Student: The target is the XisI protein from Runella: MDKLIFYKSVVQNIMNTIVSDFQSATQPFQMQMIKDDSHGQYLLFQNDWHNERRLYGPILHMEVASSGKVWIHYDGTDLVVVEQLLEAGIPKEDIVLGLRSPVVRTDTGFAVA

The starting design is this minibinder: NPPLPKAEVERIFKLAAEAVKNDDMEGLSKLRKPLSSLTDEQGNELIDRLFDADDNVQKYMFFFRRAIYSQ

A model of the two together, with the target as the first chain:
Amino acid sequence: MDKLIFYKSVVQNIMNTIVSDFQSATQPFQMQMIKDDSHGQYLLFQNDWHNERRLYGPILHMEVASSGKVWIHYDGTDLVVVEQLLEAGIPKEDIVLGLRSPVVRTDTGFAVA
Amino acid sequence: NPPLPKAEVERIFKLAAEAVKNDDMEGLSKLRKPLSSLTDEQGNELIDRLFDADDNVQKYMFFFRRAIYSQ
Repeated sequence: MDKLIFYKSVVQNIMNTIVSDFQSATQPFQMQMIKDDSHGQYLLFQNDWHNERRLYGPILHMEVASSGKVWIHYDGTDLVVVEQLLEAGIPKEDIVLGLRSPVVRTDTGFAVA
Repeated sequence: NPPLPKAEVERIFKLAAEAVKNDDMEGLSKLRKPLSSLTDEQGNELIDRLFDADDNVQKYMFFFRRAIYSQ
């Protein structure tokens, strides 16, 4: 399997599992998976209300870059998505913690870019 | 679940508000079990109070909904 195709499938499986788990919740949630497969962009987005409060923004944003790196750009979850990527067989050198500044990334053991 | 005592709800609120203010997901994760003990009514009121204290609560609403209302 092409590495980029494999990485895209891993990212999509993680996000689809999150969506599926929330569909069984006792309180209705409205979230959307927004994707651009050709550019490797995958966004899980909340678009809902809590009482009179608007919930509008990203939940999780990952990118599979043409360089062969998986970027985590945004993560408002407690699901430890980086560990899920590792467990699926994506090596640390192919994962970028994009939610950290480039300076901070040099000390994480993950890819800088 | 029976309602938690008000003092325990206050403890949860203070810890959650501090974690939200500081973008501290690790601190929030430690609250998952206490949050799961809230009734839906207590959870709704807690979330409203958190929003009143800090709009940054929106970033973590997926976590809060999952911790309070999920099976």

Tutor: Every structure and effect here comes from computational prediction, with no binding data collected.

Student: The first step is Gln58Asn, in the binder's fourth helix. Gln58 lies against the target's Leu55 and makes hydrogen bonds involving backbone atoms with Gln46 and Tyr56. Is the edit affinity-enhancing, affinity-reducing or affinity-neutral?

Tutor: Affinity-enhancing, in the prediction, so this design becomes the reference, the best so far and the basis for further edits. Asn58 gives up Leu55, keeps those bonds and adds another to the target's Gln46. Being one carbon shorter probably lets it fit this strand more comfortably.

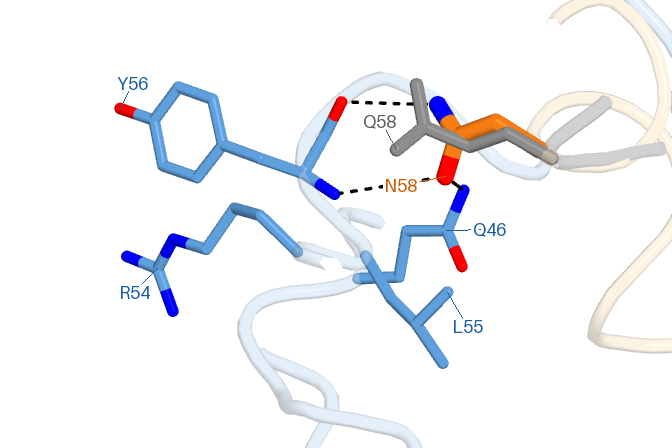
Gln58Asn beside the target's Gln46, Leu55 and Tyr56, with the old side chain gray, the new one orange and target residues blue. The close-ups each come from a single predicted structure, whose polar contacts are dashed; some don't hold up in repeat predictions, and the text doesn't count them.

Student: What is the verdict on Asn58His, which replaces that newly bonded amide with a ring?

Tutor: Detrimental, as modelled, so Asn58 stays. His58 touches the target's Leu55 and Tyr56 and bonds to the backbone of Arg54 and Tyr56, but the added bond to Gln46 goes. The binder's Tyr60 also leaves the target's Gly76. The ring may be too bulky here.

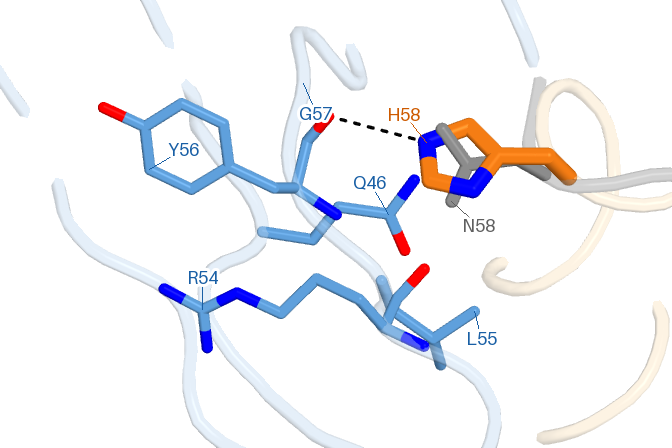
Asn58His with the target's Gln46, Arg54, Leu55 and Tyr56.

Student: Asn44, in the binder's third helix, only grazes the target's His50. Could Asn44Ser cost the binder some grip?

Tutor: No, the predicted grip tightens, and Ser44 joins the reference. It makes a backbone hydrogen bond with the target's His50 and also bonds to Asn51. The smaller side chain probably lets the helix settle against these polar residues.

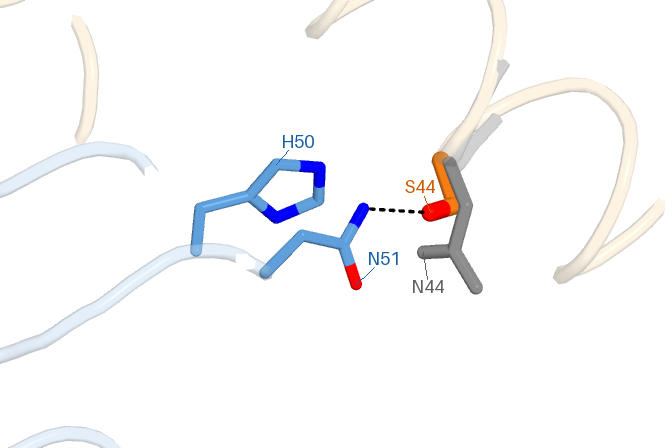
Asn44Ser with the target's His50 and Asn51.

Student: Lys59, in the binder's fourth helix, rests against the target's Tyr74. Tighter or looser after Lys59Ile?

Tutor: Much looser, by prediction, and Lys59 stays. Ile59 hardly reaches the target's Tyr74 and Gly76. The binder's Met61 picks up the target's His50, but Asn58 loses a bond to the target's Gln46, and Arg65 its bond to the target's Trp49 backbone. Lysine's long, flexible chain can lie along an aromatic ring, which short, branched isoleucine apparently cannot do here.

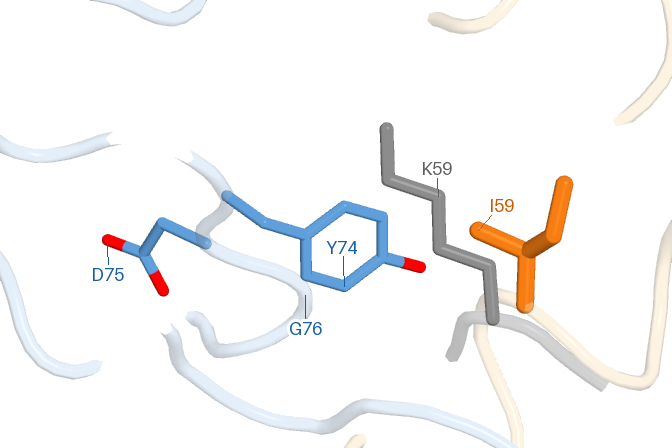
Lys59Ile with the target's Tyr74, Asp75 and Gly76.

Student: Phe62, on the same helix, nestles among the target's Ile18, Phe22, Met31, Ile59, Thr77 and Leu79. Is the binder worse than the reference after Phe62Val?

Tutor: Yes, it is expected to bind worse, so Phe62 is kept. Val62 retains the target's Phe22 and Ile59 and adds Phe29, but loses the rest. Valine is hydrophobic too, but seems too small to fill this largely nonpolar pocket.

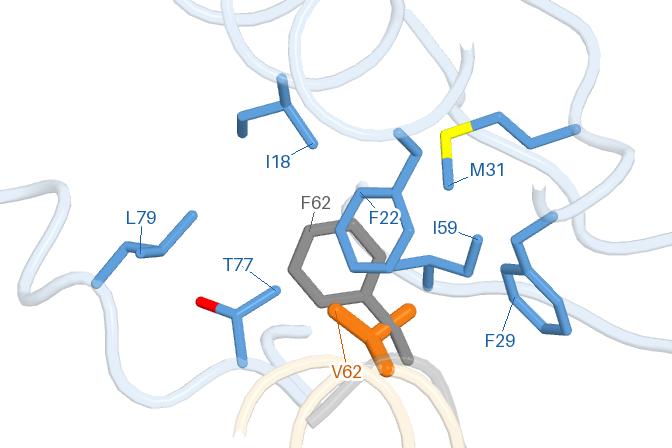
Phe62Val with the target's Ile18, Phe22, Phe29, Met31, Ile59, Thr77 and Leu79.

Student: The binder's Asp48, in the third helix, hydrogen-bonds to the target's Asn51 and holds Arg53 through a salt bridge and a backbone bond. How would you categorise Asp48Tyr?

Tutor: Strongly affinity-reducing in the model, so it is dropped. Tyr48 leans on the target's Asn51 and Arg53 and bonds to the Glu52 backbone, but aspartate's bonds are gone. The binder's Ser44 also loses its backbone bond with the target's His50. Likely the lost charge matters, and the ring disturbs its neighbours.

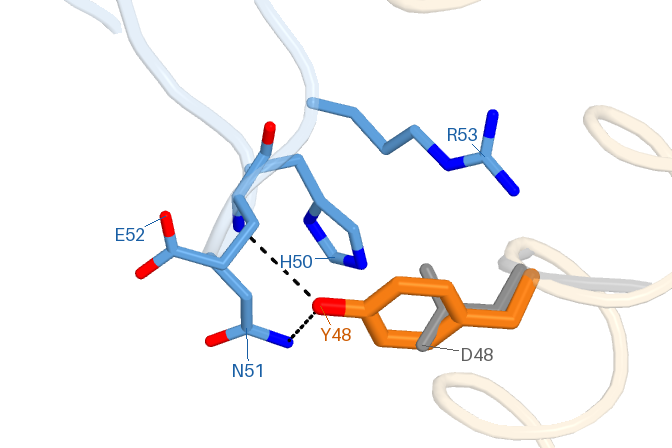
Asp48Tyr with the target's Asn51, Glu52 and Arg53.

Student: Back to the binder's Asn58, bonded to the target's Gln46 and the Tyr56 backbone. Your verdict on Asn58Ser?

Tutor: The prediction is detrimental, and the reference stands. Ser58 keeps only the backbone bond with the target's Gln46. Serine is polar, but probably too short to span this gap.

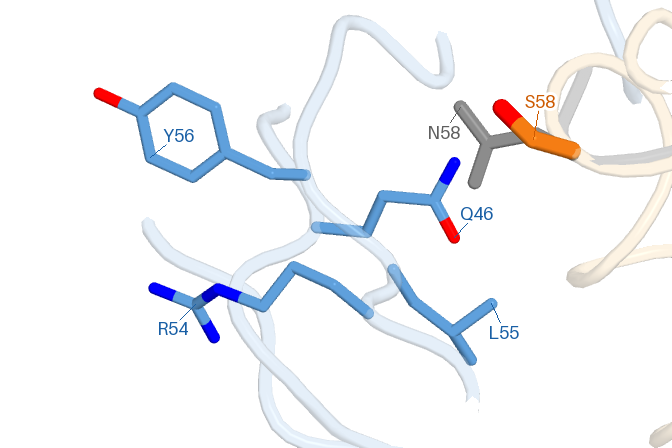
Asn58Ser with the target's Gln46 and Tyr56.

Student: Could Asp48Ser weaken the hold, given aspartate's links to the target's Asn51 and Arg53?

Tutor: Yes, the computed grip loosens, though less than with tyrosine, and Asp48 remains. Ser48 merely brushes those residues. Since a small replacement also suffers, the carboxylate itself seems valuable, with bulk an additional penalty.

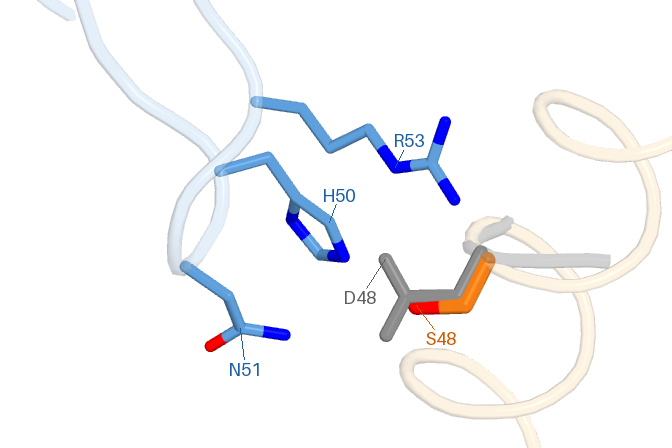
Asp48Ser with the target's Asn51 and Arg53.

Student: Arg65, in the binder's fourth helix, touches the target's Phe29, bonds to the Trp49 backbone and forms a salt bridge with the target's own Asp48. Tighter or looser with Arg65Lys?

Tutor: Neither, really, in the prediction, so Arg65 stays. Lys65 lies against the target's Phe22 and Phe29 and hydrogen-bonds to His50. These contacts may offset the lost salt bridge and Trp49 bond.

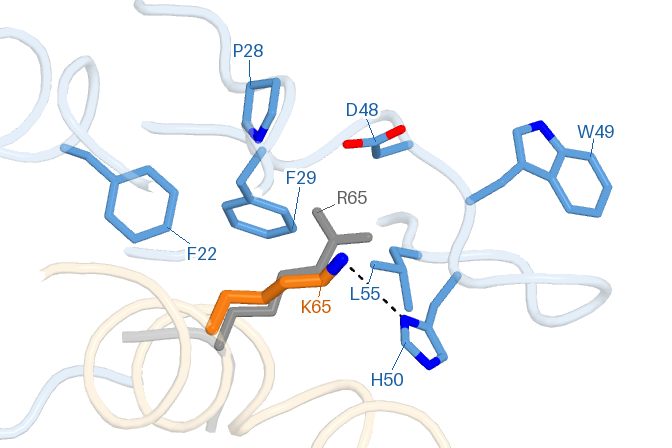
Arg65Lys with the target's Phe22, Phe29, Asp48, Trp49 and His50.

Student: Ser29, in the binder's second helix, sits just within reach of the target's Asp78. Does Ser29Met make a worse binder than the reference?

Tutor: No, it is predicted to bind about the same, and is not adopted. Met29 makes fuller contact with the target's Asp78, but a nonpolar side chain probably has little to offer a charged loop residue.

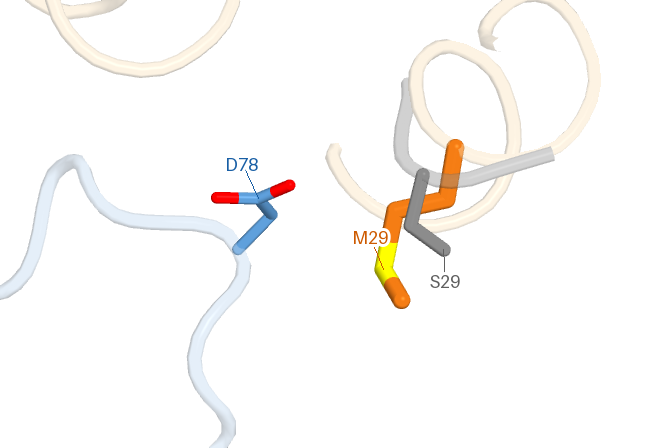
Ser29Met with the target's Asp78.

Student: Which category fits Arg65Ser, given arginine's contacts with the target's Phe29, Asp48 and Trp49?

Tutor: Affinity-neutral, as computed, leaving the reference unchanged. Ser65 touches the target's Phe22 and Phe29, and the binder's Met61 now reaches Phe29 too. With neither the charge nor the length visibly missed, arginine's salt bridge appears dispensable.

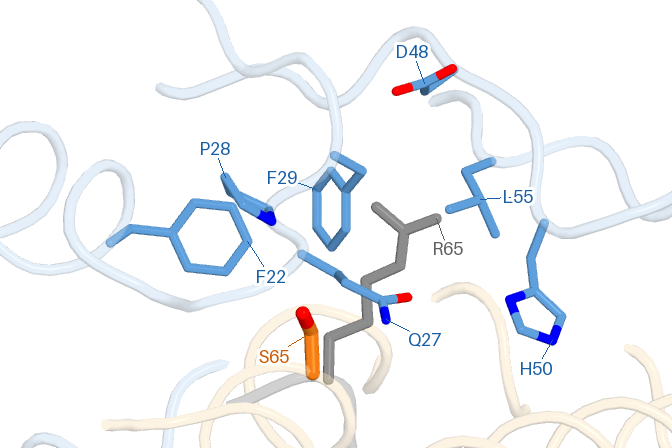
Arg65Ser with the target's Phe22, Phe29 and Asp48.

Student: And the verdict on Phe62Trp, where phenylalanine occupies the pocket around the target's Ile18, Met31 and Ile59?

Tutor: Neutral in the model, so Phe62 stays. Trp62 meets the same target residues. Taken with valine, this suggests that the pocket needs a large hydrophobic group and tolerates a bigger ring without rewarding it.

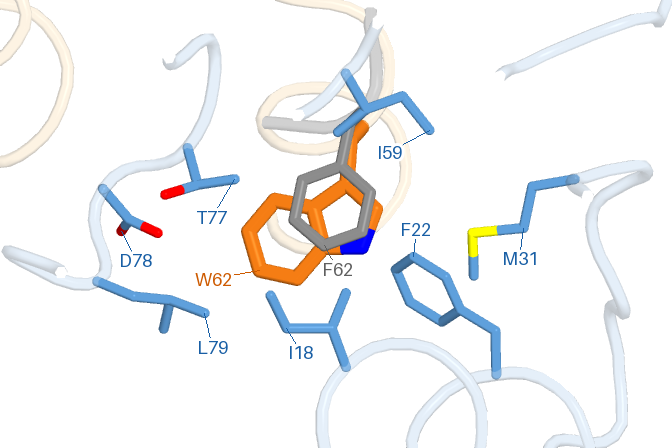
Phe62Trp with the target's Ile18, Phe22, Met31, Ile59, Thr77 and Leu79.

Student: Could Asn58Leu cost some grip, considering asparagine's bonds to the target's Gln46 and Tyr56?

Tutor: No, the modelled grip stays as before, and Asn58 is retained. Leu58 keeps only the backbone bond with the target's Gln46, but rests against Leu55. Glutamine and histidine touch Leu55 too and fare worse, so that contact alone is no explanation. Leucine resembles asparagine in size and branching, which suggests that shape matters here at least as much as hydrogen bonding.

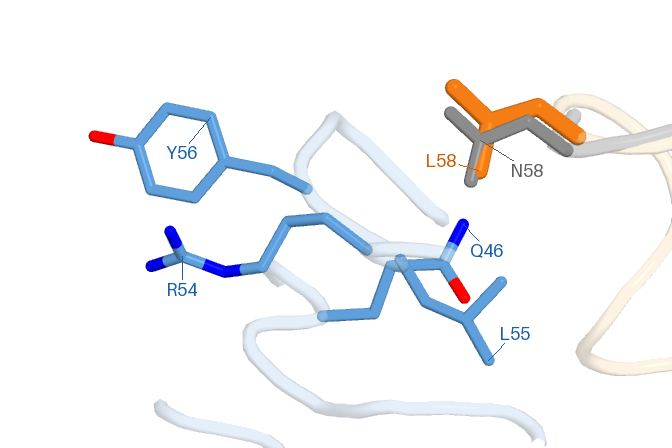
Asn58Leu with the target's Gln46, Leu55 and Tyr56.

Student: Ile47, in the binder's third helix, sits against the target's His50. Is binding tighter or looser after Ile47Trp?

Tutor: Far looser, the prediction says, so Ile47 stays. Trp47 contacts the target's Leu55 instead. The binder's Ser44 loses its bonds with the target's His50 and Asn51, and the binder's Asp48 also lets go of Asn51. The large ring probably pushes this stretch of helix out of position.

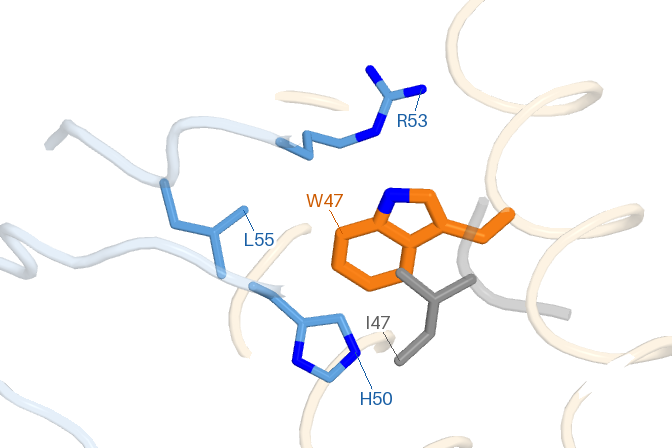
Ile47Trp with the target's His50, Arg53 and Leu55.

Student: Arg66, in the binder's fourth helix, touches the target's Phe22 and forms a salt bridge with Asp78. Does Arg66Tyr leave the binder worse than the reference?

Tutor: Yes, its predicted binding is worse, and Arg66 is kept. Tyr66 still meets the target's Phe22 but cannot form the salt bridge. The binder's Ser29 gains a hydrogen bond to the target's Asp78, while the binder's Asp48 loses its backbone bond with the target's Arg53. Unlike the charge at position 65, this one seems to count.

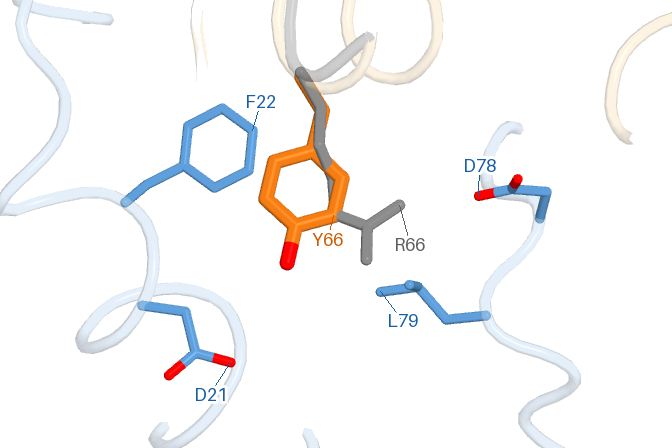
Arg66Tyr with the target's Phe22 and Asp78.

Student: How would you classify Asp48Trp, at the binder position that bonds to the target's Asn51 and Arg53?

Tutor: As sharply affinity-reducing, by computation, so it is discarded. Trp48 lies across the target's Asn51, Glu52 and Arg53 without aspartate's bonds, and the binder's Ser44 loses its bonds with the target's His50 and Asn51. As with tyrosine, an uncharged, bulky ring seems to break up the local polar network.

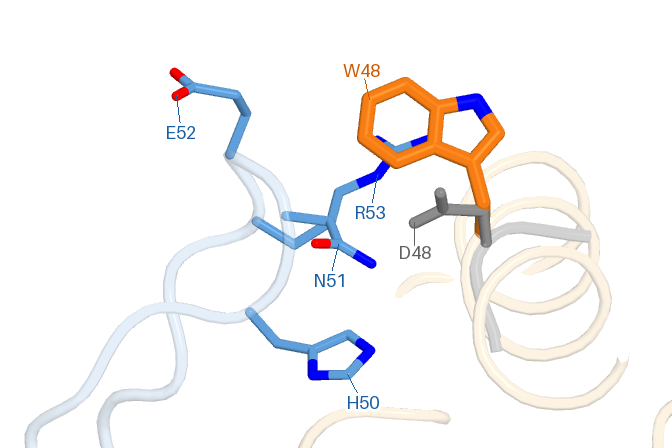
Asp48Trp with the target's Asn51, Glu52 and Arg53.

Student: Tyr69, near the binder's C-terminus, touches the target's Gln27 and has a backbone hydrogen bond with Thr26. What is the verdict on Tyr69Thr?

Tutor: Predicted neutral, and the reference holds. Thr69 only skims the target's Gln27. These loop contacts at the edge of the interface probably contribute little.

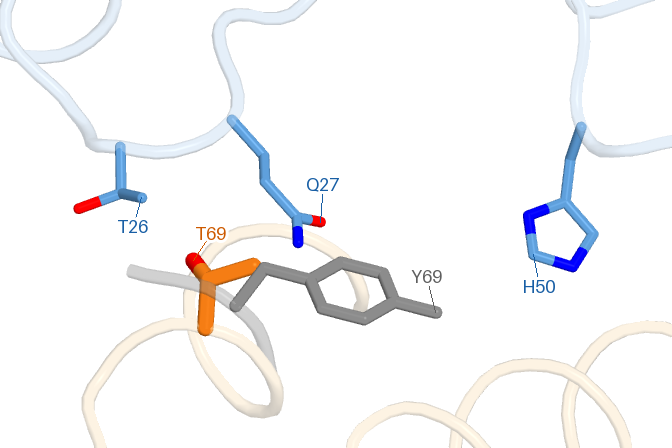
Tyr69Thr with the target's Thr26 and Gln27.

Student: Could Arg65Tyr cost the binder some grip? Arginine still contacts the target's Phe29, Asp48 and Trp49.

Tutor: No, the grip is predicted to tighten, and Tyr65 enters the reference. Its ring settles among the target's Phe22, Gln27, Pro28, Phe29 and His50, and it hydrogen-bonds to His50. Lysine also reaches both phenylalanines and bonds to His50 without a gain, so the likely advantage is a broad, flat ring covering this mostly aromatic patch.

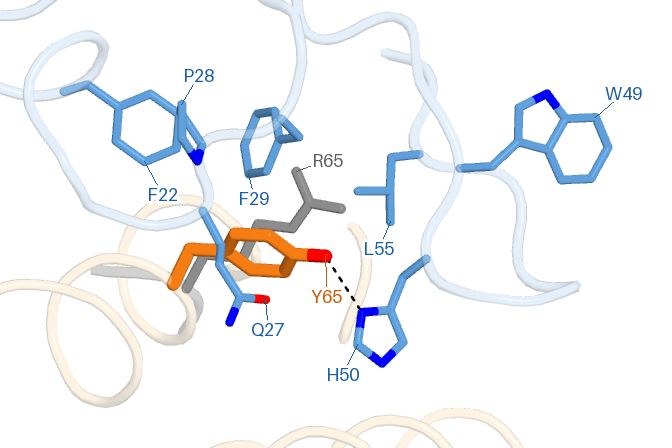
Arg65Tyr with the target's Phe22, Gln27, Pro28, Phe29 and His50.

Student: Which design is best overall?

Tutor: The one carrying Asn44Ser, Gln58Asn and Arg65Tyr. It is predicted to bind far better than the starting design, with a confidently modelled interface.

Its sequence is: NPPLPKAEVERIFKLAAEAVKNDDMEGLSKLRKPLSSLTDEQGSELIDRLFDADDNVNKYMFFFYRAIYSQ

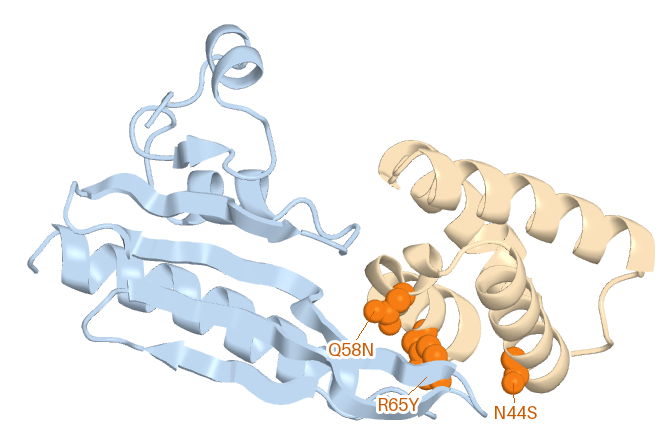
The final complex, with the target pale blue, the binder pale orange and the side chains that differ from the start as orange spheres.

Student: So what does this target want from a binder?

Tutor: On the binder's fourth helix, the predictions favor a large aromatic at 62, phenylalanine or tryptophan, for the pocket lined by the target's Ile18, Phe22, Met31 and Ile59. They favor tyrosine at 65 against the target's Phe22, Pro28, Phe29 and His50, lysine at 59 along Tyr74, and arginine at 66 paired with Asp78. Binder position 58 does best with asparagine or the similarly shaped leucine.

On the third helix, they favor compact side chains: serine at 44 bonding to the target's His50 and Asn51, isoleucine at 47 against His50, and aspartate at 48 holding Asn51 and Arg53. The edits tried at binder positions 29 and 69 make little predicted difference.

The largest predicted losses come from bulky rings at binder positions 47 and 48 and from isoleucine at 59. The predictions also argue against shrinking 62 to valine, putting serine or histidine at 58, and removing the charge at 48 or 66.